A tryptophan on a β-strand, next to a short helix bearing a tyrosine and a valine, gave the binding site its character. The target was a virulence factor domain-containing protein from Acidimicrobiia, possibly a single domain of it, and the binder was a helical minibinder of 73 residues. All structures and binding effects described here came from computation, with no measurement behind them.

Target sequence: MPRNRNPQLIVIYWRDIPSQVNGASGSEKHQVLLKPRFEKAIDRAAMTAGLTQASDYVNEWRRETQPAHGDIAAAAQALAAELEAAFPLTVLDEYVATGGFAPPTSHQPSSRSNGVQP

Starting binder sequence: NEARRAFRFLMLRDDEVLELIKEVVKIVLSSGDEEEALKKFEKLFKENSDDPELYEYLLEFFRAVWEEKRANQ

Predicted starting complex, target first:
């Protein structure tokens, strides 16, 4: 049942917070760790969620696979850059507050917040 | 926490071991007897790898999670 021929990217998440992007194609492997703020946010989110035991903490990690196009190393770096741009500290703080899940306000068409707020 | 540290070393080695790590946790949580859990761990490892370095790191993780479970009882 070999399915290792197709190039792919793997994003490593703790709940909804990304941690790293890996690329795989045949025997080629590539790893891109996201900047340290991501690991720090994951640690803070686990504390918020009360997951102090490793057995519970580890269970929330997962790998998400997607097809890749072109140069695997470049594709992994590009996806990592996209994730870093999508998760400034202000967004990560919201994920921390929910214990690692995307907050409900990320669904709202509310704005980029350059207006007056309640 | 010794179990989190062991987990971090394993993930830095290879992300593909994540599924194996989760199976180790399942063995620990589902077993009431350490000797029985260790036998299940040995079988799991032999079915998935012959790398003695990975074995030592996974065993370290197994023992750390087992001790964490005992400490919480």
């Amino acid at each position: 049942m070999p399915r290792n021929r197709n190039p792919q990217l793997i994003v490593i998440y703790w709940r909804d917070i990304p941690s790293q992007v890996n690329g795989a194609s045949g025997s080629e492997k590539h790893q891109v760790l996201l900047k340290p703020r991501f690991e720090k946010a994951i640690d803070r989110a686990a504390m918020t969620a009360g997951l102090t035991q490793a057995s519970d903490y580890v269970n929330e990690w997962r790998r998400e696979t997607q097809p890749a196009h072109g140069d695997i190393a470049a594709a992994a770096q590009a996806l990592a850059a996209e994730l870093e741009a999508a998760f400034p500290l202000t967004v990560l703080d919201e994920y921390v507050a929910t214990g690692g899940f995307a907050p409900p306000t990320s669904h709202q068409p509310s704005s980029r917040s350059n207006g007056v707020q309640p | 926490n010794e179990a989190r540290r062991a987990f971090r070393f394993l993930m830095l080695r290879d992300d593909e071991v994540l599924e194996l790590i989760k199976e180790v946790v399942k063995i620990v949580l589902s077993s009431g007897d350490e000797e029985e859990a260790l036998k299940k761990f040995e079988k799991l490892f032999k079915e998935n790898s012959d790398d003695p370095e990975l074995y030592e790191y996974l065993l370290e993780f197994f023992r750390a999670v087992w001790e964490e479970k005992r400490a919480n009882q």

In the starting model, the binder's Phe7 lay against that trio, target Trp61, Tyr57 and Val58. The binder's second helix ran from the target's strands to its short helix, and its fourth helix met target Gln53 to Val58.

The first candidate combined Asn1Ile, at the binder's tip, with Phe7Tyr in helix 1, and the predicted advantage went to the starting design. Ile1 lost asparagine's faint contact with target Thr52, while Tyr7 kept the same neighbours as phenylalanine. A hydroxyl may be unwelcome in this nonpolar patch, but the two mutations were not separated.

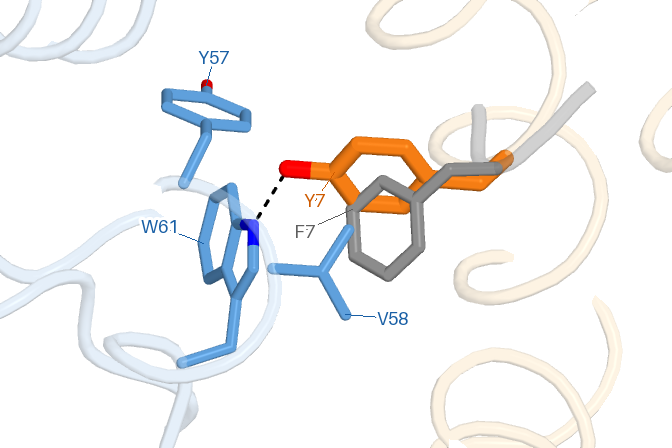
Phe7Tyr beside target Tyr57, Val58 and Trp61, with the old side chain gray, the new one orange and target residues blue. The close-ups each come from a single predicted structure, whose polar contacts are dashed; the text counts only contacts that most of the models share.

With Arg4Gln, in helix 1, computed affinity went down. Arginine had rested against target Ala54 and Tyr57, whereas glutamine reached only Tyr57. The nonpolar stem of arginine had probably supplied useful coverage.

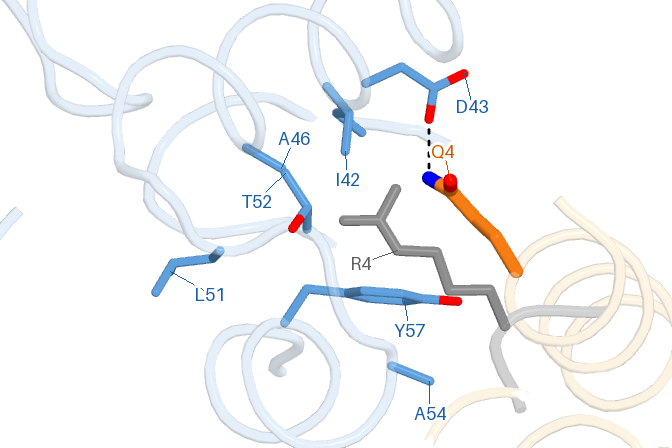
Arg4Gln near target Ala54 and Tyr57.

A candidate carrying Asp14Asn, in the loop after helix 1, and Val65Ala, in helix 4, matched the starting design in predicted affinity and was not kept. Asp14 had only grazed target Lys29, and position 65 traded a marginal contact with target Ser55 for one with Ala54. Elsewhere, the backbone of binder Met11 gained a hydrogen bond to target Gln20, and binder Asn72 lost one to target Gln53.

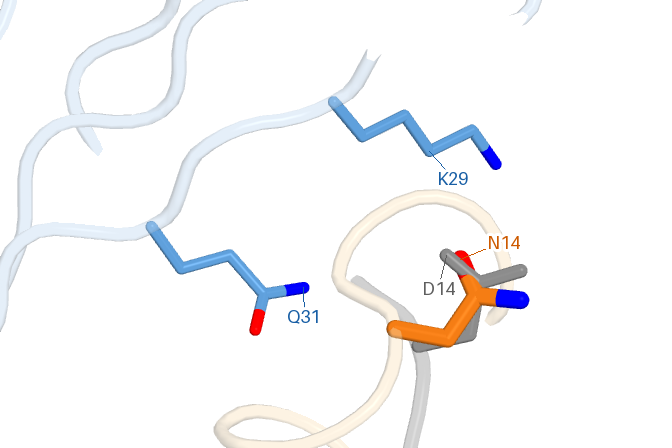
Asp14Asn near target Lys29 and Gln31.

After Asp15Lys and Leu18Ile, both in helix 2, modelled binding deteriorated sharply. Asp15 had touched target Ile12, hydrogen-bonded to Asn22 and formed a salt bridge with Arg63. Lysine held none of these, plausibly because the arginine repelled it. The branched Ile18 kept target Trp61 but exchanged Arg62 and Arg63 for Ile12, so either mutation could have contributed.

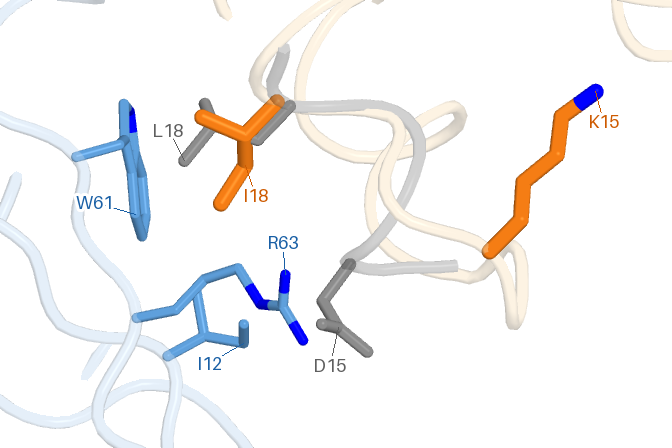
Asp15Lys and Leu18Ile with target Ile12, Trp61 and Arg63, the old binder laid onto the new pose.

Glu68Val, in helix 4, left a large predicted advantage with the starting design. Glutamate had lain along target Gln53 and Ala54 and hydrogen-bonded to the backbone of Ala54 and Ser55, as a carboxylate can at the exposed start of a helix. Valine cannot make such bonds, which may be why the variant could not be placed reliably on the target.

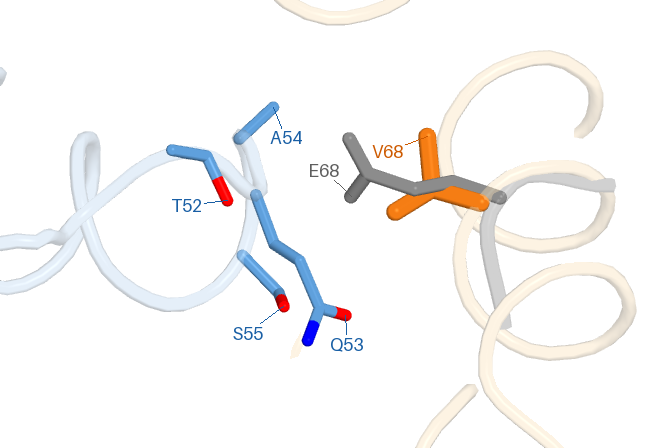
Glu68Val near target Gln53, Ala54 and Ser55, the variant laid onto the earlier design's pose.

With Arg4Ile and Asp15Tyr together, computed affinity went up, and this candidate became the best design so far. Ile4 covered both target Ala54 and Tyr57, as arginine had and glutamine had not. Tyr15 gave up aspartate's salt bridge and hydrogen bond but spread over target Ile10, Ile12 and Asn22. Binder Asn1 also gained a hydrogen bond to the backbone of target Thr52. Better burial of nonpolar surface was a likely cause, though neither mutation could be credited alone.

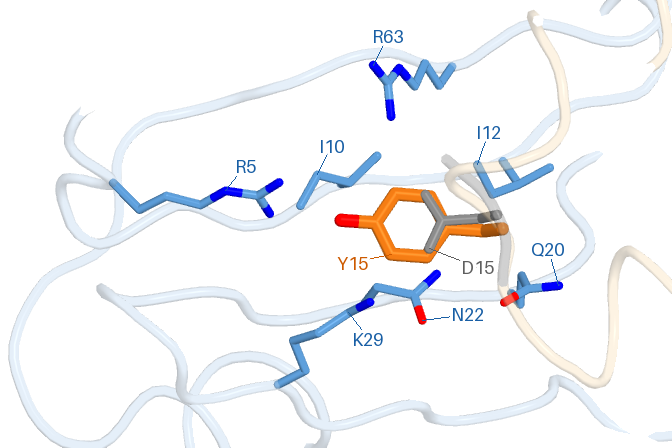
Asp15Tyr among target Ile10, Ile12, Asn22 and Arg63.

The candidate with Asp14Glu and Glu16Lys, around the start of helix 2, showed greatly decreased predicted affinity relative to the new best design. In that design, both Asp14 and Glu16 formed salt bridges with target Lys29. The longer Glu14 only brushed it, and Lys16 made just a fleeting contact with target Arg63. Both bridges were gone, and a positive charge now faced a basic surface.

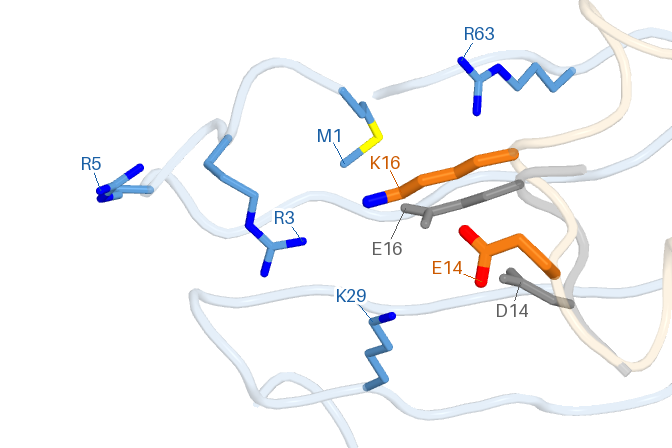
Glu16Lys and Asp14Glu near target Arg5, Lys29 and Arg63.

Following Phe7Ile and Glu68Gln, modelled binding fell steeply. Ile7 still met target Tyr57, Val58 and Trp61, but without a flat ring, and binder Ile4 lost target Ala54. Gln68, now uncharged, hydrogen-bonded to the backbone of target Thr52 and Ala54 instead of Ala54 and Ser55. The cost could not be divided between the two sites.

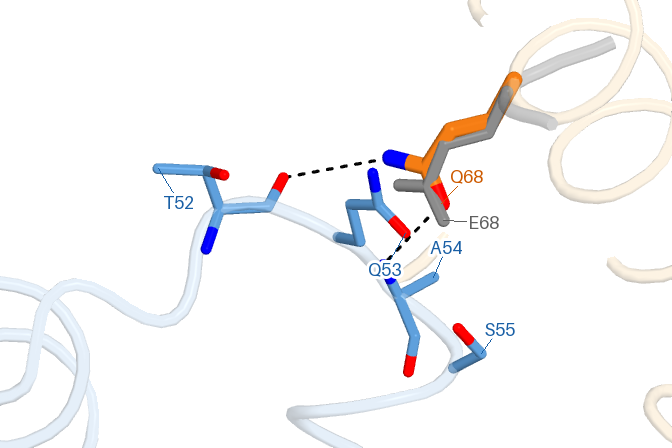
Glu68Gln beside target Thr52, Gln53, Ala54 and Ser55.

Against Tyr15Phe with Val65Arg, the best design so far held a wide predicted advantage. No dependable arrangement of the complex emerged, so the new contacts were unknown. Phenylalanine removed a hydroxyl from a position adjoining target Asn22, while arginine put a long, charged side chain where valine had just skimmed target Ala54. Either might have been responsible.

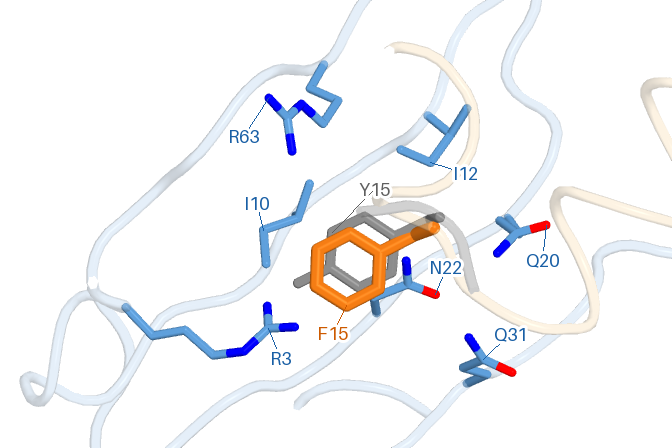
Tyr15Phe with target Ile10, Ile12 and Asn22.

With Met11Glu, in helix 1, and Glu16Asn, computed affinity dropped a long way. Here too the binder's placement was uncertain. Met11 had lightly touched target Ile12, Gln20 and Gln31, so glutamate may have brought a charge too close to nonpolar surface. Asparagine, being neutral, could not replace the salt bridge from Glu16 to target Lys29.

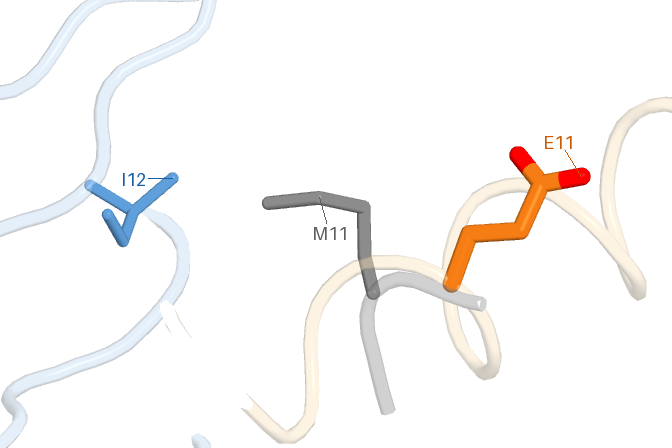
Met11Glu near target Ile12.

The candidate bearing only Phe7Met had much lower predicted affinity than the best design so far. Methionine touched the same target Tyr57, Val58 and Trp61, and binder Met11 and Ile21 even gained contacts there, so the list of partners did not explain the loss. A rigid phenyl ring probably fitted the patch better than a flexible chain, a reading consistent with the candidates containing tyrosine and isoleucine.

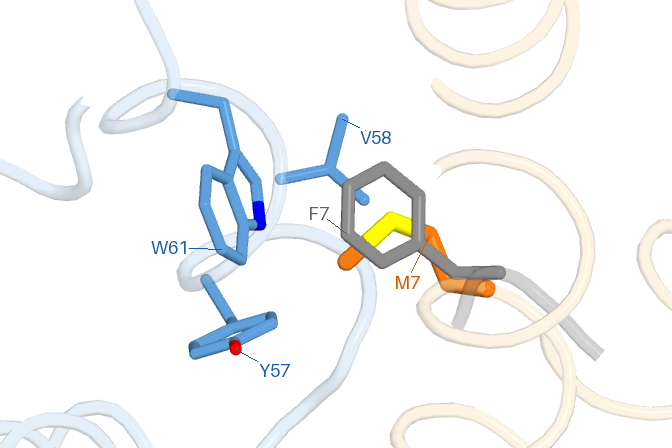
Phe7Met against target Tyr57, Val58 and Trp61.

After Tyr15Gly, modelled binding worsened severely. The ring's contacts with target Ile10, Ile12 and Asn22 gave way to faint ones, and the backbone of binder Leu12 lost its hydrogen bond to target Gln31. This single mutation showed that the predictions depended on the side chain at position 15, although glycine may also have loosened the helix.

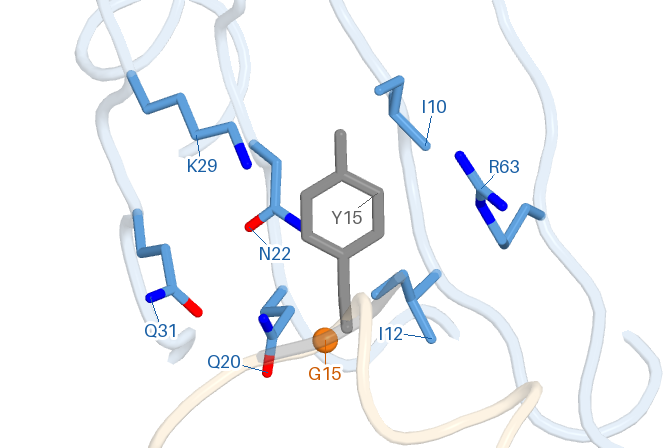
Tyr15Gly with target Ile10, Ile12, Asn22 and Gln31.

Glu16Asp ceded the predicted advantage to the best design so far. The charge was unchanged, but the shorter side chain paired with target Arg63 instead of Lys29. Binder Tyr15 shifted too, losing target Ile12 and gaining Lys29. Reach as well as charge therefore seemed to matter.

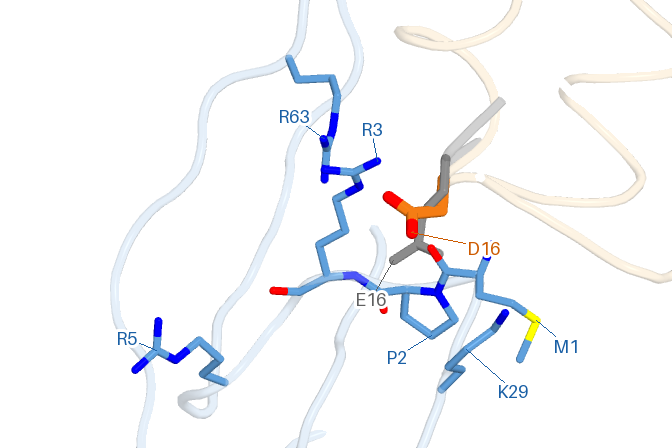
Glu16Asp near target Arg5, Lys29 and Arg63.

With Phe9Lys, in helix 1, computed affinity rose, and the mutation was carried forward with Ile4 and Tyr15 as the best design so far. Neither phenylalanine nor lysine made lasting contact with the target, so direct contacts did not explain the gain. Lysine may simply have suited a position away from the interface better.

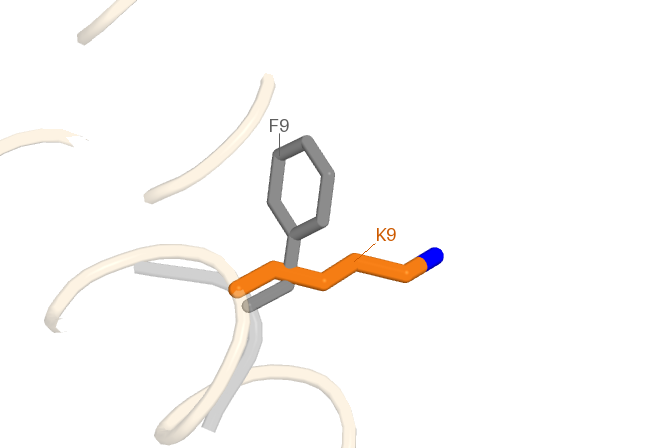
Phe9Lys, with no target residue close enough to be drawn.

On this background, a candidate with Tyr15Gly and Leu29Gln, both in helix 2, had decreased predicted affinity. Tyr15 had lain against target Ile10, Ile12, Asn22 and Arg63, whereas glycine offered only a backbone hydrogen bond to Gln31. Gln29 scarcely reached target Ser55, on which leucine had rested. The loss agreed with the earlier glycine result and left the effect of Leu29Gln unresolved.

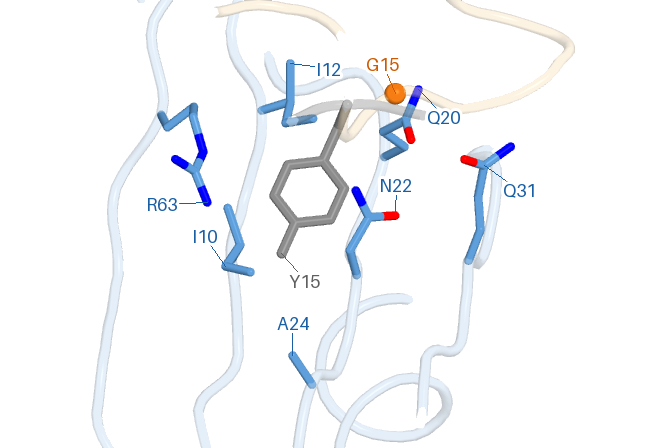
Tyr15Gly near target Ile10, Ile12, Asn22, Gln31 and Arg63.

After Leu12Asn, in helix 1, and Asp14Asn, modelled binding weakened. Asn12 stayed against target Leu33 but lost the backbone hydrogen bond to Gln31. Asn14 lost the salt bridge to target Lys29, and binder Glu16 lost one to target Arg5. Asp14Asn had appeared in a tied candidate when aspartate only grazed the lysine, so its cost may have depended on that bridge having formed.

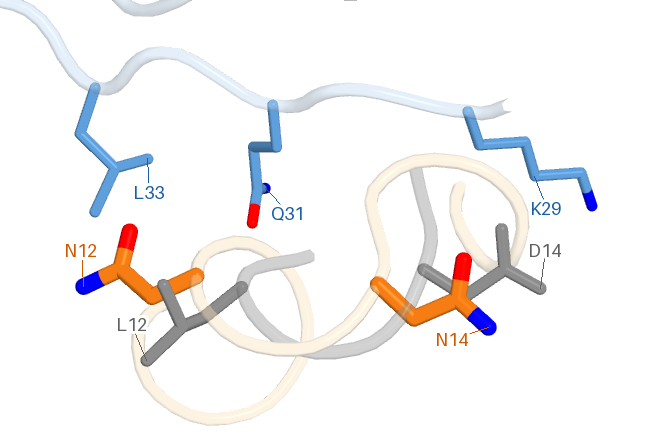
Leu12Asn and Asp14Asn near target Lys29, Gln31 and Leu33.

The best design overall carried Arg4Ile, Phe9Lys and Asp15Tyr. It was predicted to bind far better than the starting design, and its interface was modelled with confidence.

Final binder sequence: NEAIRAFRKLMLRDYEVLELIKEVVKIVLSSGDEEEALKKFEKLFKENSDDPELYEYLLEFFRAVWEEKRANQ

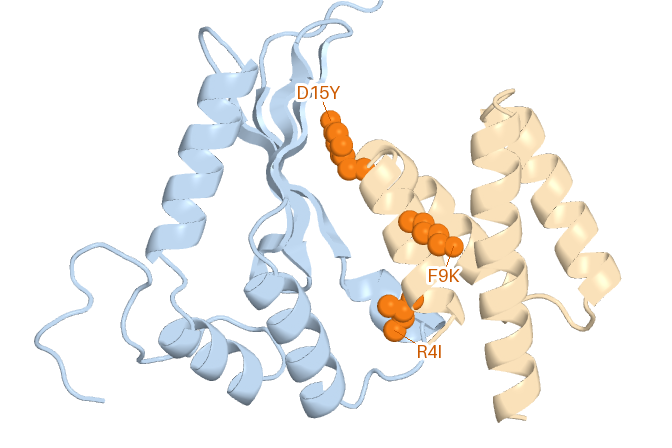
The final complex, with the target pale blue, the binder pale orange and the side chains that differ from the start as orange spheres.

For this target, the predictions favored two aromatic anchors on the binder: phenylalanine at position 7 against target Tyr57, Val58 and Trp61, and tyrosine at 15 over target Ile10, Ile12 and Asn22. They favored a nonpolar reach from position 4 to both target Ala54 and Tyr57, glutamate at 68 to meet the backbone of the target's short helix, and Asp14 and Glu16 facing target Lys29. The final interface also included binder Leu12 and Leu18 against the strands, and salt bridges from binder Arg8 to target Glu39 and Asp43, though none of these residues was varied alone. Away from the interface, lysine was preferred to phenylalanine at 9.

The predictions argued against methionine at 7, glutamine at 4, glycine at 15, valine at 68 and a shortened acid at 16. On the less certain evidence of paired mutations, they also discouraged lysine at 15 or 16, near the target's basic residues.